Designing a minibinder against a Planctomycetota RNA polymerase sigma subunit

The target was RNA polymerase subunit sigma from Planctomycetota.

Target sequence: MADELIVRLVLRAQAGDRAAFNELAVEFRPMVMGTIQRRIRNTSEAEEVSQDVFLRAFRKLFQLQQPETFPSWLQQIADRLALNRIQRQPRERMIDGDCLESVDQPTEQPLTQLLREEEAEQLHECLKLLPELDRSTLWAFYFEGCSLLEMAEQFDRPVGTIKRRLHTARGRLRDVINGLQPA

Starting binder sequence: MSLLEETLRRLKAAKAAGRDPSGEQGIRDAAMALSDIEYVDDDDEADRYVDEFRALFSDEDWARVVAINRAL

In silico complex, binder last:
Amino acid sequence: MADELIVRLVLRAQAGDRAAFNELAVEFRPMVMGTIQRRIRNTSEAEEVSQDVFLRAFRKLFQLQQPETFPSWLQQIADRLALNRIQRQPRERMIDGDCLESVDQPTEQPLTQLLREEEAEQLHECLKLLPELDRSTLWAFYFEGCSLLEMAEQFDRPVGTIKRRLHTARGRLRDVINGLQPA
Amino acid sequence: MSLLEETLRRLKAAKAAGRDPSGEQGIRDAAMALSDIEYVDDDDEADRYVDEFRALFSDEDWARVVAINRAL
Repeated sequence: MADELIVRLVLRAQAGDRAAFNELAVEFRPMVMGTIQRRIRNTSEAEEVSQDVFLRAFRKLFQLQQPETFPSWLQQIADRLALNRIQRQPRERMIDGDCLESVDQPTEQPLTQLLREEEAEQLHECLKLLPELDRSTLWAFYFEGCSLLEMAEQFDRPVGTIKRRLHTARGRLRDVINGLQPA
Repeated sequence: MSLLEETLRRLKAAKAAGRDPSGEQGIRDAAMALSDIEYVDDDDEADRYVDEFRALFSDEDWARVVAINRAL
């Protein structure tokens, strides 16, 4: 139930619905603060990092490839930024890209997996209702995990074209999803 | 000044000064800045940013920029 709402809110927010992102931010602010404060005891510093977390999440929401993972994705951003805050104070030359190798966290568990299967089937059905260009564009982003830069190379099109295709396709997907729910 | 413009200008200056802009920090900074490409209203301007960042990196380092950008 809550996972279905999260997926719908993420997809709507990715399609330009600002109220949907605000709902996500309000819902998850306590979790973000809790995650940060495991590493940063100072409340003022934790609040600064929290602002950075939501600014980054807002900027990067269009890159979230699996909407159902928004809570763990947001938590990873929060933990990473808190860790970076601690580690960057003296010097930055010891920190490299190896931290990114440890970001790959295995997903878990049968109940969560079952709920994802239902949401994946619903998303798949919605994709079938879209024109082929919209479907292939969304498929590359959501199922193949491609970034905008990768899609530009893969489709042999400028990033500006890819941005426009995603914006259009997300809007059409939102309309299809809304037309199917709650039926 | 946008993060895209600031970062691009800084990396260009480092390269012009003979410093290596493609150290781990430079690659990460480029990947971070390119996360904002979606917010550039003018599609031609967005394409220019990508082209200018691309020109600063070897094929191998650019692949790392893209991979880090995807993971962010």

Every structure and outcome here is a computed prediction, with no experimental measurement behind it.

Here's my read on Arg70→Tyr, in the binder's fourth helix: a predicted loss in affinity. The mutation traded a flexible cation for an aromatic ring, but neither version was placed reliably on the target, so contacts could not explain the result. The starting sequence remained the template, meaning the best design so far and the basis for the next variant.

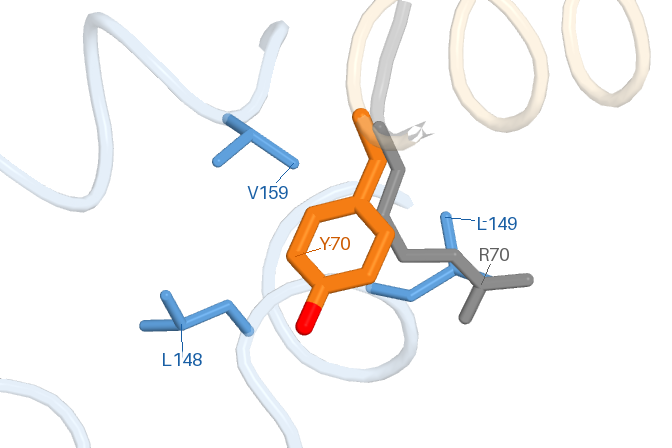
Arg70→Tyr near target Leu148, Leu149 and Val159, with the old binder laid onto the new pose, the old side chain gray, the new one orange and target residues blue. The close-ups each come from a single predicted structure, whose polar contacts are dashed; a bond that most other predictions lack is treated as absent in the text.

Asp47→Glu, in helix 3, was evaluated next, and the computed call was unfavorable. It kept the negative charge and added a methylene. The binding mode was still uncertain, leaving no structural explanation, and Asp47 stayed.

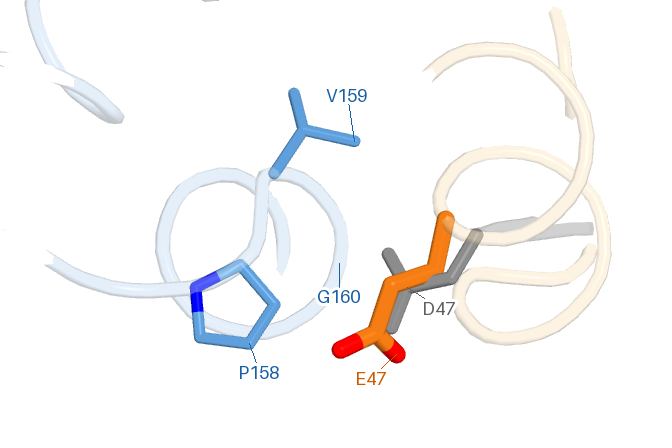
Asp47→Glu with target Pro158, Val159 and Gly160.

Introduced into the template, Glu38→Lys produced no net change in predicted binding. This reversed a charge in helix 2, but without a trustworthy pose it said little about which charge the target preferred. Glu38 was kept.

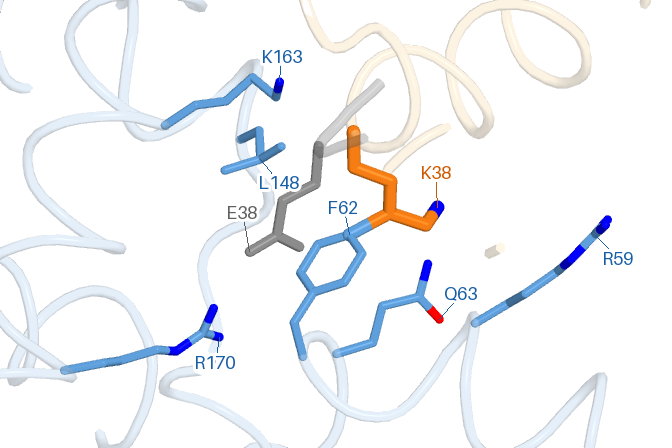
Glu38→Lys with target residues including Arg59, Lys163 and Arg170.

With Leu72→Tyr swapped in, the design ended up a far stronger binder in the model. Where there had been no dependable pose, the binder's C-terminal residue now made a backbone hydrogen bond to target Arg56. A backbone bond does not itself require tyrosine, so my inference is that the larger, partly polar ring helped settle this end against the target. This variant became the template.

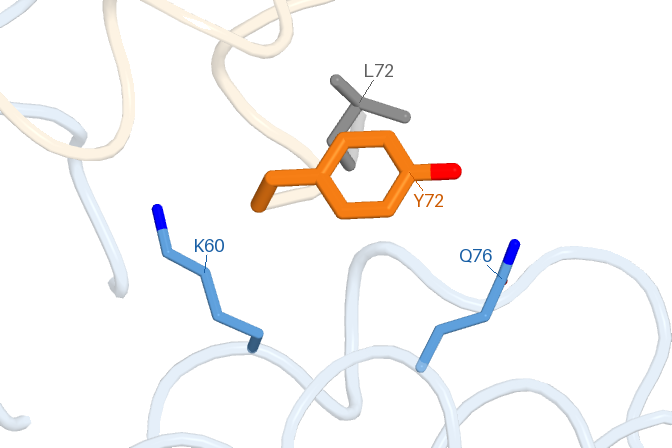
Leu72→Tyr near target Lys60 and Gln76, with the old binder superimposed on the new pose.

My read on Ala71→Leu, at the end of helix 4, was a predicted gain in affinity. Alanine had rested against target Gln63; leucine kept that contact and added a backbone hydrogen bond to target Trp73. The larger hydrophobic side chain may have seated the helix end better for that bond. Leu71 was carried forward.

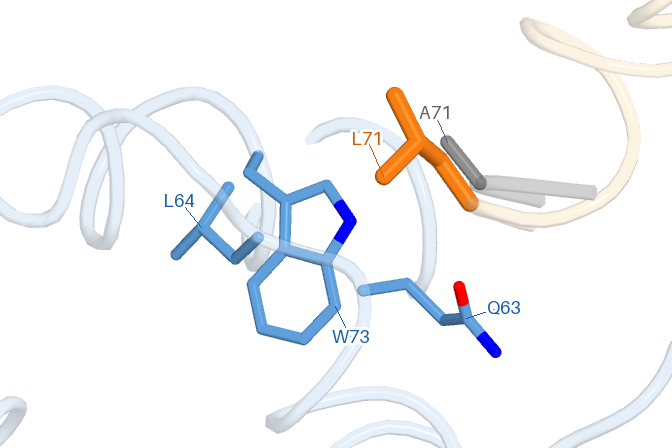
Ala71→Leu with target Gln63, Leu64 and Trp73.

For Arg70→His, the predicted effect on binding was strongly unfavorable. Arginine had made a salt bridge to target Glu150, a hydrogen bond to target Gln63 and a backbone hydrogen bond to target Lys60. Histidine, shorter and mostly neutral, engaged only Glu150, through packing and a hydrogen bond.

The pose also shifted. Binder Ile37 lost its backbone bond to target Lys163, and binder Tyr39 let go of target Arg56 and Arg88, although binder Asp43 gained a salt bridge to that lysine. Arginine's reach and charge probably helped hold the binder in register, and it stayed.

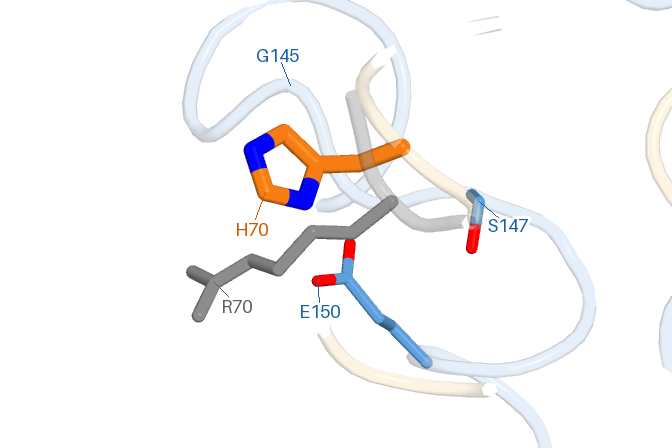
Arg70→His near target Gly145, Ser147 and Glu150, with the old binder overlaid on the new pose.

Placed in the template's second helix, Asp36→Glu produced a loss in modelled binding. Either acid formed a salt bridge with target Arg80, and binder Tyr39 even gained contact with target Leu81, so the contacts did not account for the loss. The longer side chain may have been costlier to hold in place. Asp36 was retained.

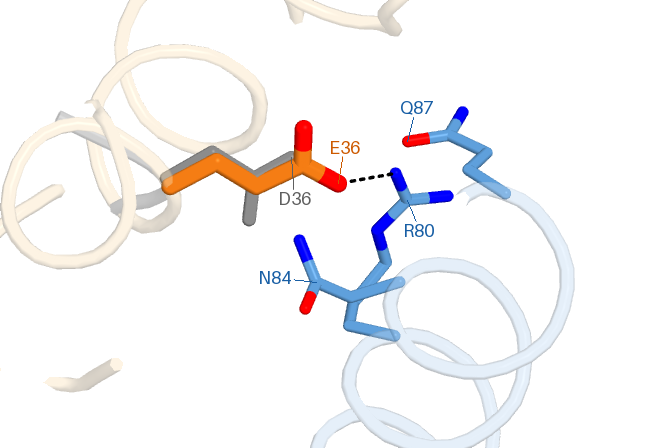
Asp36→Glu with target Arg80, Asn84 and Gln87.

Swapping in Ser35→Phe left the design a much stronger predicted binder. Serine, in helix 2, had only grazed target Arg80, whereas phenylalanine lay against target Arg56, Arg80 and Leu81. An aromatic ring suits both leucine and arginine's aliphatic stem and flat head, so it likely filled an underused patch.

Binder Met32, Tyr39 and Asp43 also gained packing with target Gln76, Leu81 and Lys163, respectively. In exchange, binder Arg70 lost its packing against target Gln63, and binder Tyr72 lost a hydrogen bond to target Gln76. Phe35 joined the template.

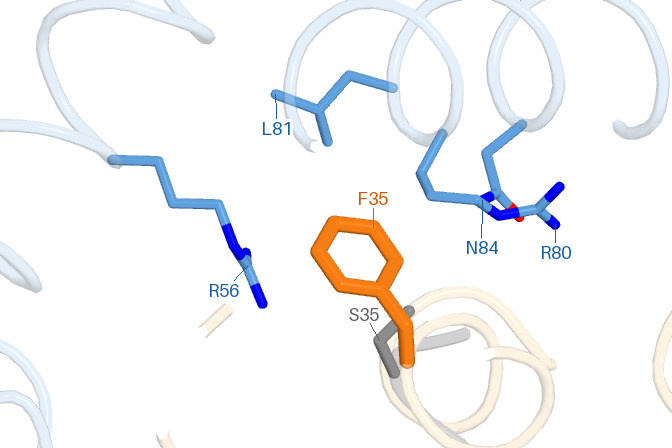
Ser35→Phe with target Arg56, Arg80, Leu81 and Asn84.

I read Ile37→Val, also in helix 2, as making no real difference to predicted affinity. The backbone hydrogen bond to target Lys163 survived, though binder Tyr39 lost contact with target Arg88. A slightly smaller branched hydrophobe was apparently adequate, but the template kept Ile37.

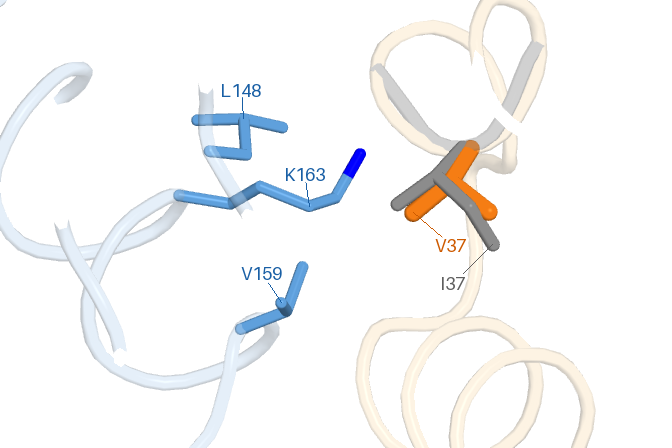
Ile37→Val with target Leu148, Val159 and Lys163.

Ile37→Gln was assessed at the same position, and the computed verdict was heavily unfavorable. The backbone bond to target Lys163 again survived, but binder Asp43 and Ala46 both lost their packing against that lysine, while binder Leu3 picked up target Leu83. Since valine was tolerated, I suspect a branched, nonpolar side chain here supported the neighboring interface in a way flexible, polar glutamine could not. The variant was dropped.

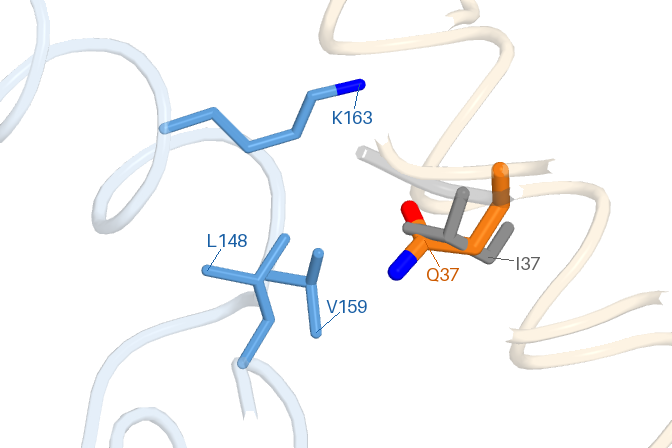
Ile37→Gln with target Leu148, Val159 and Lys163.

Introduced into the loop between helices 2 and 3, Asp41→Leu produced a large loss in predicted binding. Aspartate had merely brushed target Arg88. With leucine the binder adopted a different pose, in which this residue made a backbone hydrogen bond to target Lys60. A hydrophobe at a probably exposed position may have encouraged a poorer arrangement. Asp41 stayed.

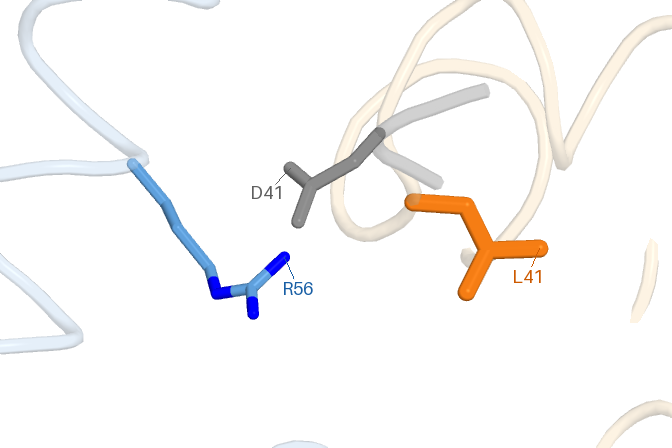
Asp41→Leu near target Arg56, with the old binder laid onto the new pose.

With Asp41→Gln swapped in, the design was expected to bind about as well as the template. Glutamine made the same glancing contact with target Arg88, and binder Glu38 gained a salt bridge to target Arg170 without evident benefit. Taken with the leucine result, this suggested that polarity mattered more than charge at this position. The template was unchanged.

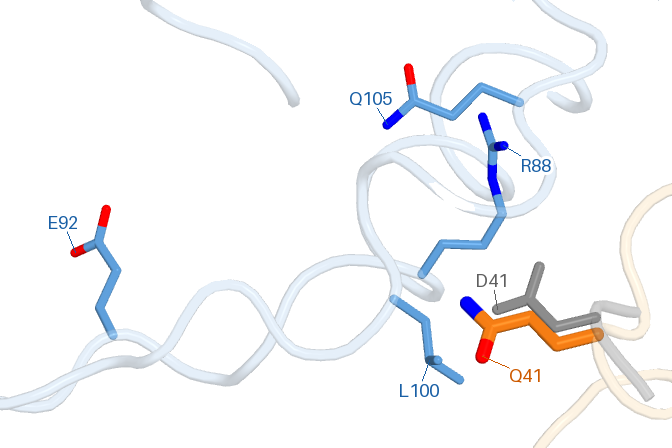
Asp41→Gln with target Arg88, Glu92, Leu100 and Gln105.

My take on Asp36→Glu, this time with Phe35 beside it, was a large predicted loss in affinity. In this template, aspartate formed a salt bridge with target Arg80 and both touched and hydrogen-bonded to target Asn84. Glutamate only skimmed those residues and target Gln87, and binder Asp43 lost its packing against target Lys163. The fit around Phe35 may have left less room for a longer acid, which would explain the heavier penalty. Asp36 was kept again.

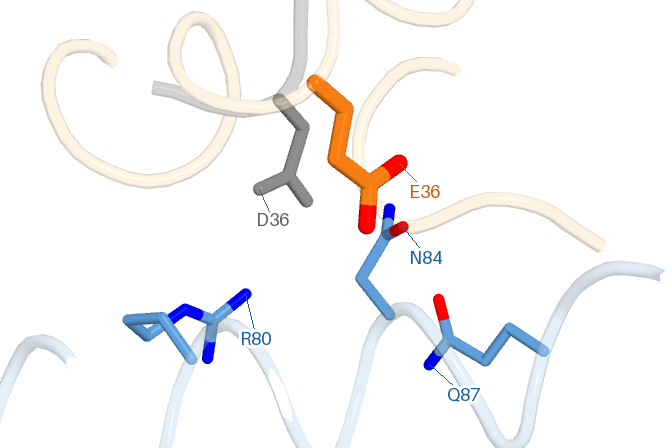
Asp36→Glu shown beside target Arg80, Asn84 and Gln87.

Leu71→Val was evaluated in helix 4, and the prediction was neutral. Valine kept the backbone hydrogen bond to target Trp73 but no longer leaned on target Gln63. Alanine had shown the opposite pattern and fared worse than leucine, so the bond probably counted for more than the packing. Leu71 remained.

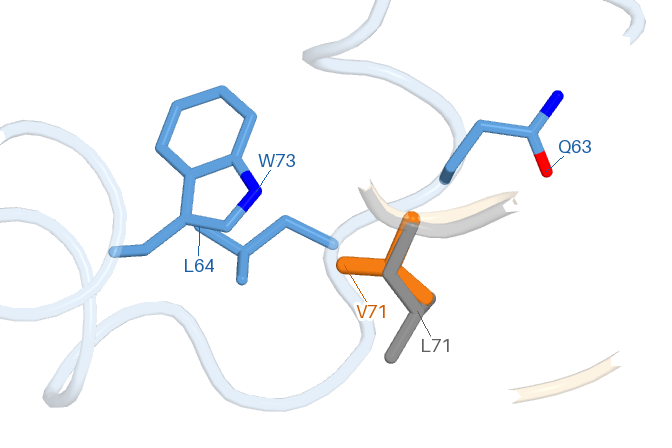
Leu71→Val with target Gln63, Leu64 and Trp73.

Built into the template's third helix, Ala46→Val produced no net change in computed binding. Valine preserved alanine's contact with target Lys163 and also reached target Val159, but binder Asp43 lost its packing against the lysine. The gain and loss plausibly cancelled, and Ala46 was retained.

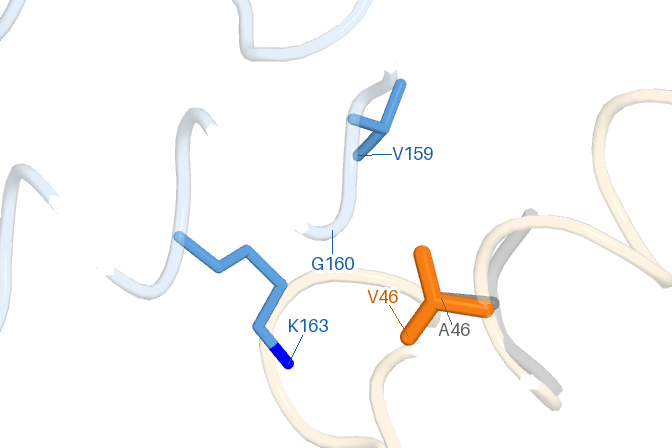
Ala46→Val with target Val159, Gly160 and Lys163.

Swapping in Leu71→Tyr gave a weaker predicted binder. Tyrosine kept the contact with target Gln63 and the backbone bond to target Trp73, and extended to target Gln65. Elsewhere, binder Ile37 met target Val159, binder Glu38 formed a salt bridge with target Arg59, and binder Tyr72 hydrogen-bonded to target Gln76. These added contacts did not explain the loss; perhaps the bulky ring fitted less comfortably than leucine or valine. The mutation was not kept.

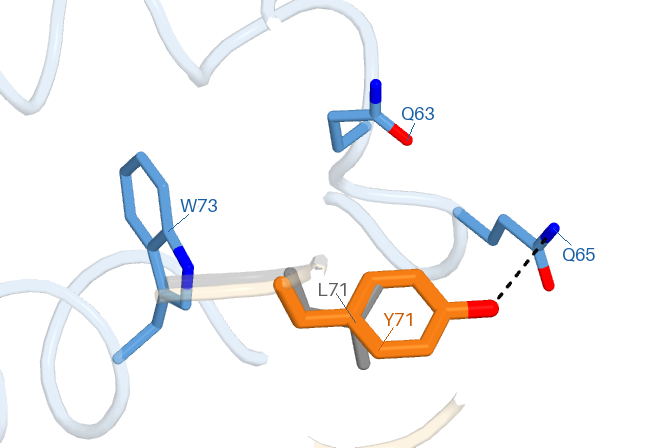
Leu71→Tyr with target Gln63, Gln65 and Trp73.

The best design overall was Ser35→Phe/Ala71→Leu/Leu72→Tyr. It was predicted to bind far better than the starting sequence, and its interface was modelled with confidence.

Final binder sequence: MSLLEETLRRLKAAKAAGRDPSGEQGIRDAAMALFDIEYVDDDDEADRYVDEFRALFSDEDWARVVAINRLY

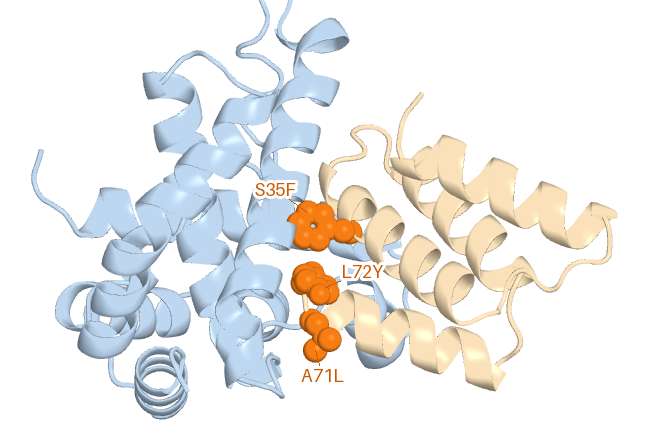
The whole final complex, with the target pale blue, the binder pale orange and the side chains of Ser35→Phe/Ala71→Leu/Leu72→Tyr as orange spheres.

For this target, the predictions favored aromatic anchors in two parts of the binder. In helix 2, Phe35 covered target Arg56, Arg80 and Leu81, while the short acid Asp36 paired with target Arg80 and Asn84. At the C-terminus, Tyr72 lay against target Trp73 and Gln76. Beside it, the models preferred leucine or valine at position 71, and a long cation, Arg70, reaching target Gln63 and Glu150. They also favored a branched hydrophobe at binder position 37 and a polar residue at 41.

Other parts of the modelled interface were never varied in a reliable pose, so their requirements are less certain. Binder Glu38 and Asp43 formed salt bridges with target Arg56 and Arg164, respectively, and binder Tyr39 hydrogen-bonded to target Arg56. Binder Asp47 bonded to the backbone of target Val159 and Gly160, while binder Leu34, Val50, Trp62 and Val66 gave target Leu149 a hydrophobic seat.

In the binder, the predictions argued against lengthening the acids at 36 or, less securely, 47, and against glutamine at 37, leucine at 41, histidine or tyrosine at 70, and tyrosine at 71. Extra bulk was favored at 35, where serine had left target surface uncovered, but additional contacts at 46 and 71 did not by themselves improve predicted binding.